Engineer: The target is a DUF3291 domain-containing protein from Bacillales: MLISVTRVRLKGRWALPFFIYHIVRSNQQLNGAAGMLHSDLTRDSWIVGWTMSAWENKDRMLEYRNRGDHAKAMRIARRIGDEFEAVHWEADTIPSWTEAKTRLHQKYGRKSDTRKR

The starting design is a 63-residue minibinder: MENLSFEEKYSLVKKALGISEDEKVSSRKDLLIKYAVAFIEDSYENGDSKLAEDFFEMLKKLN

Where is the site?

Analyst: It spans a helical stretch of the target from Leu16 to Asn31, strand residues Ser39, Leu41, Thr42, Arg43 and Ser45, and loop residues Arg13, Trp46 and Ile47. All structures and binding outcomes here are computed, not measured. Each trial is compared with the reference, the best design so far. Initially that is the starting design, whose position on the target is too uncertain to assign contacts.

Engineer: Take the mutation L62R, in the binder's helix 3. Is binding up, down or flat?

Analyst: Down, by prediction. The variant has no reliable placement either, so contacts cannot explain the drop.

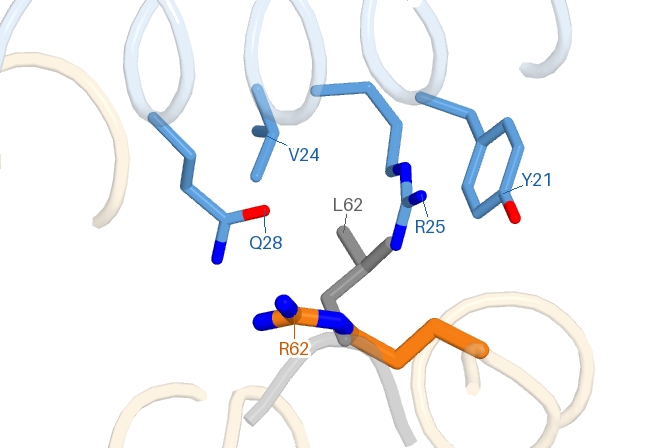
L62R near target Tyr21, Val24, Arg25 and Gln28, with the old side chain gray, the new one orange and target residues blue. Here and below, any dashes link polar atoms that lie close in one sampled model; a bond that most other predictions lack is treated as absent in the text.

Engineer: F55V/M58Y changes two helix 3 residues with unknown partners. Would it bind weaker or stronger than the reference?

Analyst: Weaker, the prediction says. Its position stays unresolved, and neither mutation can be blamed separately.

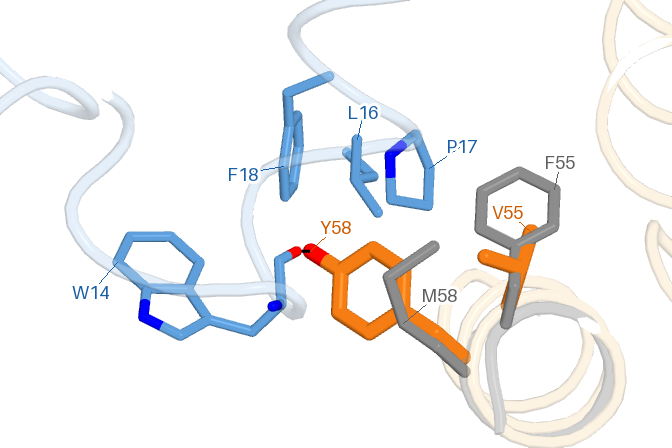
F55V/M58Y near target Trp14, Leu16, Pro17 and Phe18, with the old binder laid onto the new pose.

Engineer: What happens with L32M, in helix 2, where the leucine's contacts are also unknown?

Analyst: Predicted binding stays level. The methionine does settle against target Ile23, Val24 and Asn27, but trading similar hydrophobic side chains seems to add little. The reference stays.

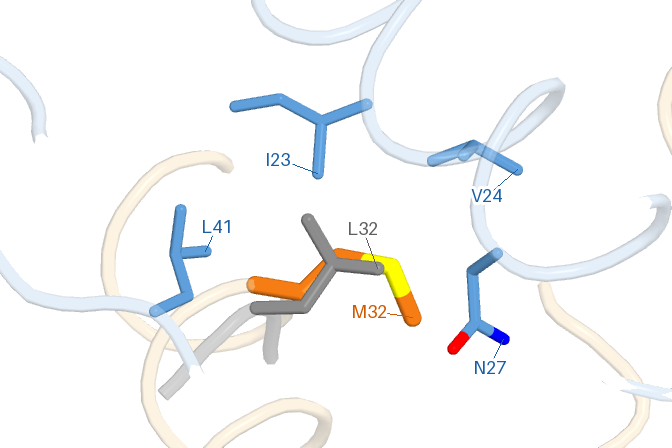
L32M beside target Ile23, Val24, Asn27 and Leu41.

Engineer: Binder Phe55 still has no assigned contacts. Is it true, as my colleague thinks, that F55W binds more poorly?

Analyst: Yes, the prediction agrees. With no dependable placement for the larger ring, the cause is unclear.

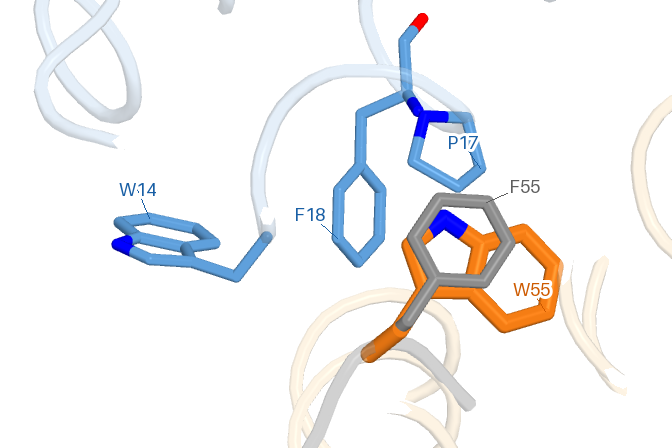
F55W near target Trp14, Pro17 and Phe18, with the old binder laid onto the new pose.

Engineer: L31F replaces a helix 2 leucine whose partners are unknown. Up, down or flat?

Analyst: Up, by prediction, and this becomes the reference. Binder Phe31 lies against target Leu41, Thr42 and Arg43. A broad, flat ring probably covers that strand better than leucine does.

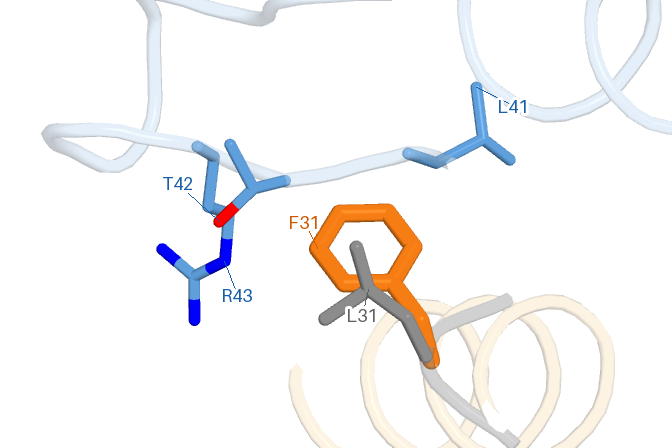
L31F beside target Leu41, Thr42 and Arg43.

Engineer: F31Y/Y35W changes that ring and binder Tyr35, which contacts target Leu16, Phe19, Ile20, Arg43 and Trp46 and hydrogen-bonds to the Trp46 backbone. Weaker or stronger?

Analyst: Weaker is the expectation, and the binder's placement becomes uncertain. Tryptophan removes the hydroxyl at 35 while tyrosine adds one at a packing position, and either could be responsible.

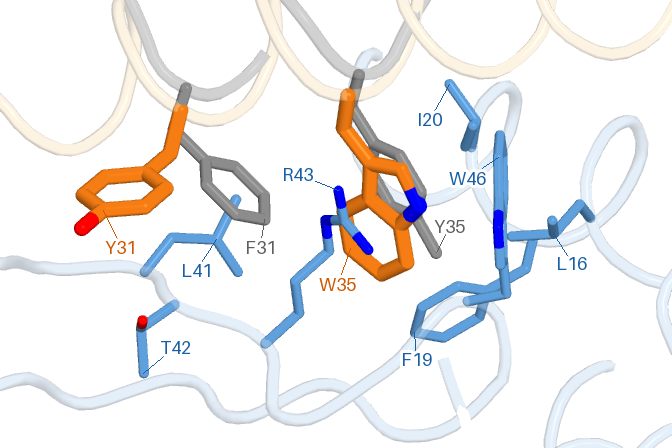
F31Y/Y35W among target Leu16, Phe19, Ile20, Leu41, Thr42, Arg43 and Trp46.

Engineer: Binder Ala38, in helix 2, touches target Trp46. What happens with A38E?

Analyst: Predicted binding improves greatly, so the reference now carries L31F/A38E. Glu38 keeps the Trp46 contact and forms a salt bridge with target Arg43, the likely source of the gain. Other contacts shift too: binder Leu17 reaches target Ile20, for example, while binder Ser27 loses a hydrogen bond to target Asp40.

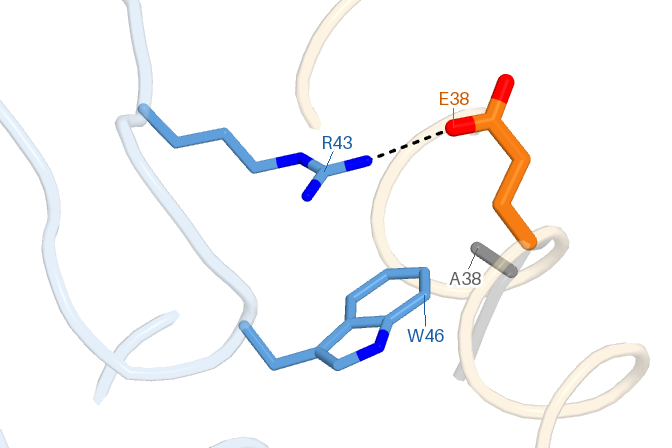
A38E beside target Arg43 and Trp46.

Engineer: Binder Leu17, in helix 1, rests on target Ile20 and Val24. My colleague thinks L17V binds more poorly. Does it?

Analyst: Yes, far more poorly in the prediction. Valine makes no lasting target contact, and binder Leu62 loses target Pro17. The shorter side chain probably cannot reach the hydrophobic patch.

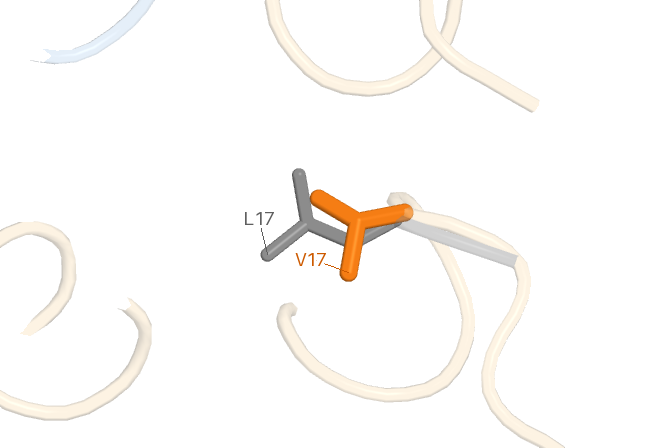
L17V, with the old binder laid onto the new pose and no target residue close enough to draw.

Engineer: In the reference, binder Phe55 sits against target Leu16, Pro17 and Ile20. Is F55Y up, down or flat?

Analyst: Sharply down, as computed, with no trustworthy placement. Those partners are nonpolar, so the added hydroxyl may be buried without a hydrogen bond to repay the loss of water.

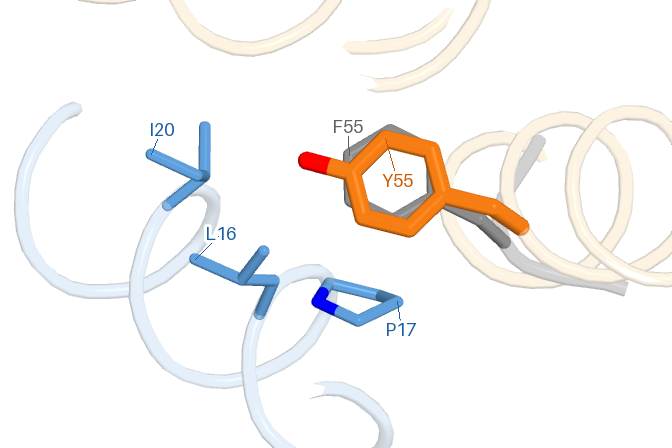
F55Y beside target Leu16, Pro17 and Ile20.

Engineer: Binder Ile19, in a loop, grazes target Val24, and binder Lys29, in helix 2, brushes target Asn27, Gln28 and Asn31. Is I19L/K29Q weaker or stronger?

Analyst: Probably neither; predicted binding is roughly equal, and the reference stays. The leucine just reaches target Gln28 and the glutamine Asn27, while binder Leu62 loses target Pro17. Such marginal positions seem to tolerate modest changes.

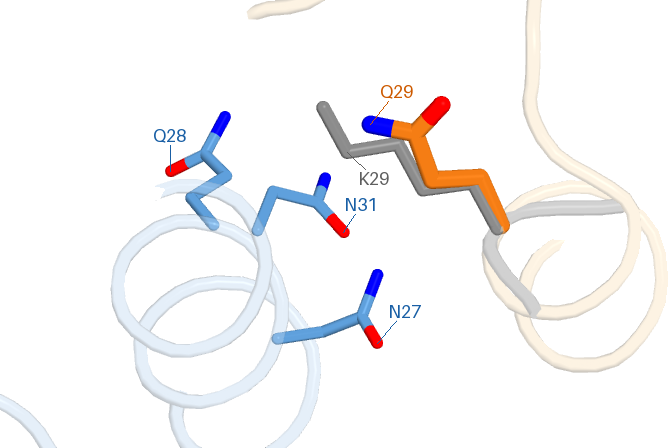
K29Q near target Asn27, Gln28 and Asn31.

Engineer: What happens with L17P/R28E? Binder Leu17 covers target Ile20 and Val24. Binder Arg28, in helix 2, hydrogen-bonds to target Asn27 and also lies against Ser39 and Leu41.

Analyst: Modelled binding deteriorates badly, and no clear arrangement remains. Proline may disrupt helix 1, while glutamate reverses arginine's charge and shortens its reach. Their effects cannot be separated.

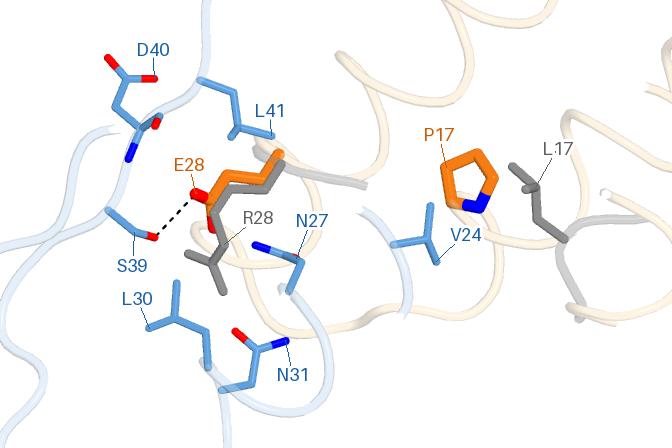
L17P/R28E near target Val24, Asn27, Asn31, Ser39 and Leu41.

Engineer: Binder Tyr35 bonds to the target's Trp46 backbone, and binder Phe39, a turn along, touches target Arg13, Leu16 and Trp46. Does Y35H/F39T bind more poorly, as my colleague thinks?

Analyst: Yes, the predicted loss is large, and the binder cannot be placed reliably. Two smaller, more polar residues probably leave the surface around target Leu16 and Trp46 poorly covered.

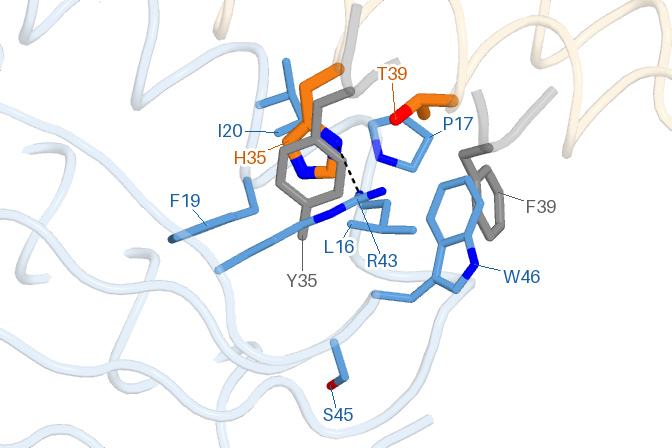
Y35H/F39T among target Leu16, Ile20, Arg43 and Trp46.

Engineer: Besides making that hydrogen bond, binder Tyr35 contacts target Leu16, Ile20, Arg43 and Trp46. Is Y35F alone up, down or flat?

Analyst: Far down, by prediction. Phenylalanine keeps all those packing partners but loses the bond to the Trp46 backbone. Since only the hydroxyl is removed, that bond appears to matter greatly.

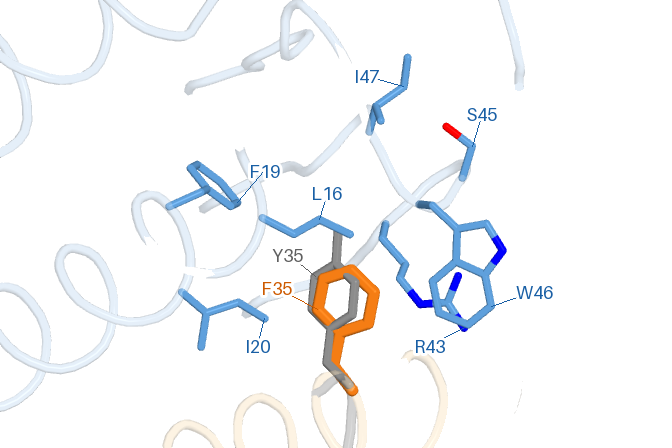
Y35F among target Leu16, Ile20, Arg43 and Trp46.

Engineer: Binder Phe39 meets target Arg13, Leu16 and Trp46. Binder Leu62 touches target Pro17, Phe18 and Tyr21, and its backbone hydrogen-bonds to Tyr21. Is F39Y/L62F weaker or stronger?

Analyst: Much weaker, as modelled. Tyr39 keeps the same partners, and Phe62 loses only Pro17, which hardly explains so large a drop. The extra hydroxyl or the bulkier ring could be at fault.

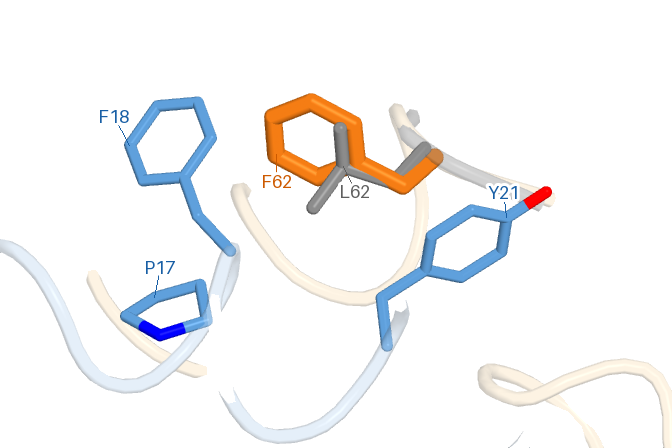
L62F beside target Pro17, Phe18 and Tyr21.

Engineer: What happens with E38M/F55Y? Binder Glu38 pairs with target Arg43, and binder Phe55 covers target Leu16, Pro17 and Ile20.

Analyst: Predicted binding deteriorates severely, leaving the complex ill defined. F55Y does that alone, so the share of E38M is unknown, although methionine cannot form the salt bridge.

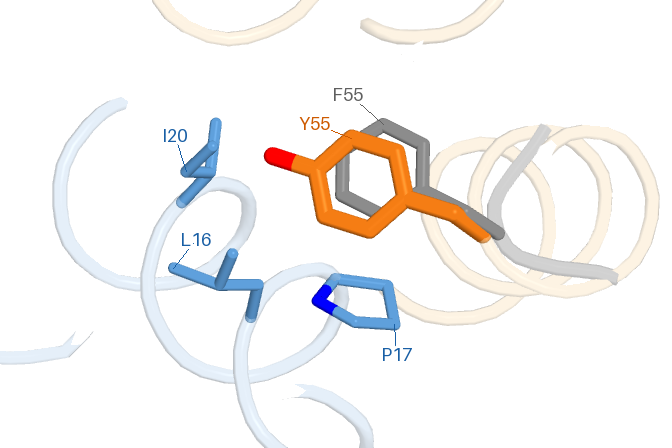
F55Y near target Leu16, Pro17 and Ile20, with the variant laid onto the earlier design's pose.

Engineer: Binder Lys29 skims target Asn27, Gln28 and Asn31, and binder Met58 lies on target Pro17 and Phe18. My colleague thinks K29Q/M58Q binds more poorly. Does it?

Analyst: No, it is predicted to bind more strongly, and both mutations join the reference. Gln29 grazes Asn27 and Gln58 keeps methionine's partners, so contacts do not explain the gain. The level result for I19L/K29Q hints at a role for M58Q, but no trial isolates it.

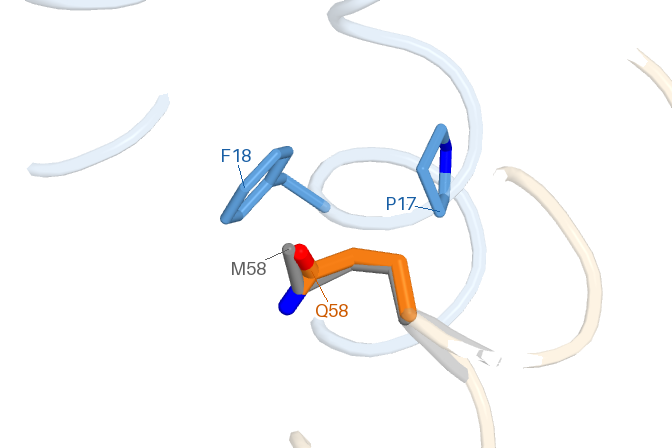
M58Q beside target Pro17 and Phe18.

Engineer: Binder Asp42, in helix 2, leans on target Trp46. Is D42L up, down or flat?

Analyst: Steeply down in the prediction, although leucine still touches Trp46. The contacts give no reason. Perhaps the negative charge suits nearby target Arg13, though no salt bridge appears.

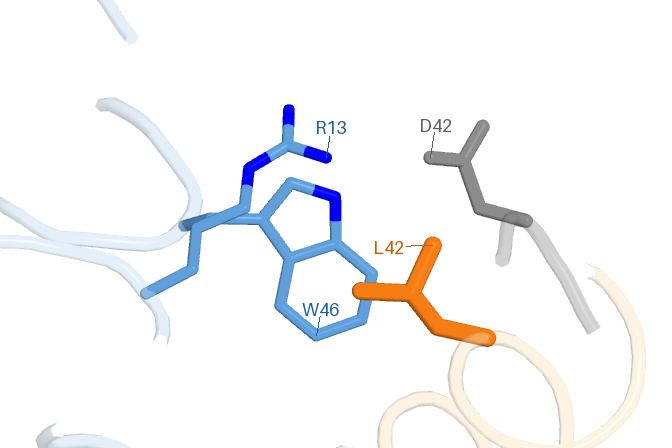
D42L beside target Arg13 and Trp46.

Engineer: Binder Phe55 contacts target Leu16, Pro17 and Ile20, while the binder's terminal Asn63 only brushes target Tyr21. Is F55L/N63M weaker or stronger?

Analyst: Roughly equal, as computed, so the reference stays. Leu55 keeps Pro17 and Ile20, and Met63 has no stable partner. Binder Leu51 picks up target Arg13 and Pro17, while binder Leu17, Leu59 and Leu62 lose some packing. The rearrangement may compensate for a smaller but still nonpolar residue at 55.

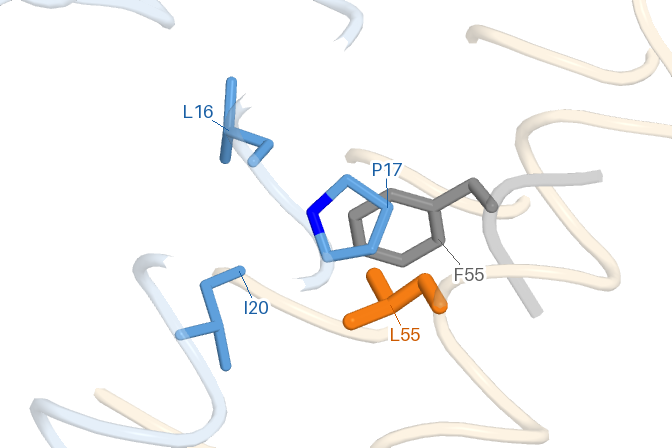
F55L beside target Leu16, Pro17 and Ile20.

Engineer: What happens with F39L, replacing the ring against target Arg13, Leu16 and Trp46?

Analyst: Binding is expected to deteriorate. Leucine keeps Leu16 but exchanges Arg13 and Trp46 for target Pro17 and Ile20, and contacts shift elsewhere. An aromatic ring probably suits the flat arginine and tryptophan groups better.

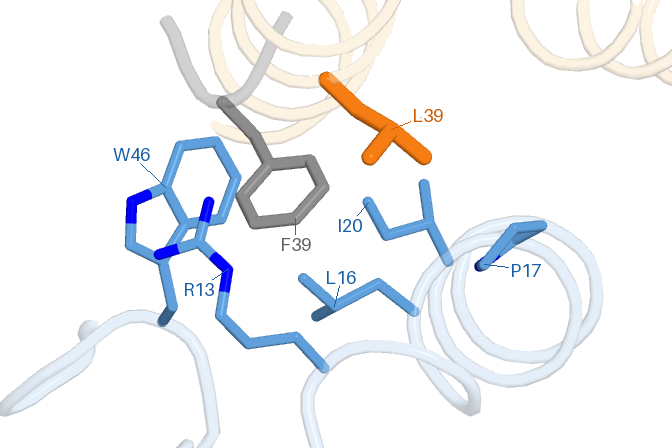
F39L among target Arg13, Leu16, Pro17, Ile20 and Trp46.

Engineer: Which design ranks best overall?

Analyst: The one carrying K29Q/L31F/A38E/M58Q, which ranks far above the start and has a confidently predicted interface: MENLSFEEKYSLVKKALGISEDEKVSSRQDFLIKYAVEFIEDSYENGDSKLAEDFFEQLKKLN

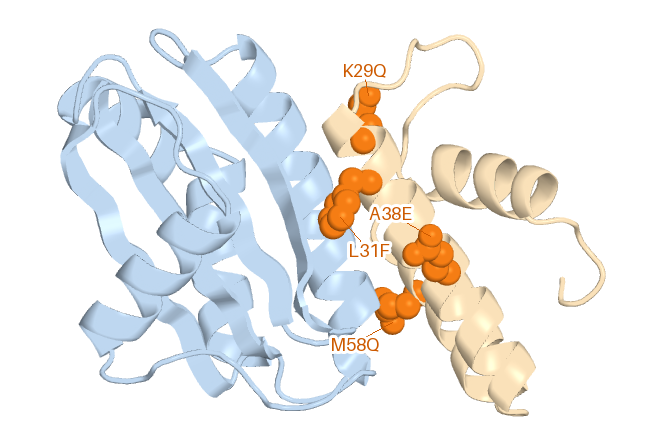
The final complex, with the target pale blue, the binder pale orange and the K29Q/L31F/A38E/M58Q side chains as orange spheres.

Engineer: What does this target want from a binder?

Analyst: The predictions favor a helix 2 that combines aromatic packing with specific polar bonds. That means binder Phe31 on the target strand, Tyr35 bonding to the target's Trp46 backbone, Glu38 pairing with target Arg43, and Phe39 and Asp42 against target Trp46. Binder Arg28 adds hydrogen bonds to target Asn27 and Asn31, though it is never varied alone.

Along the target's helical stretch, they favor mostly nonpolar side chains with enough reach: leucine at binder positions 17 and 62, leucine or methionine at 32, and phenylalanine or perhaps leucine at 55. Binder Gln58 and Leu59 complete the cover of target Pro17, while binder positions 19, 29 and 63 seem tolerant.

The predictions argue against shortening binder Leu17, removing the hydroxyl at 35, adding a hydroxyl or a larger ring at 55, and putting leucine at 39 or 42.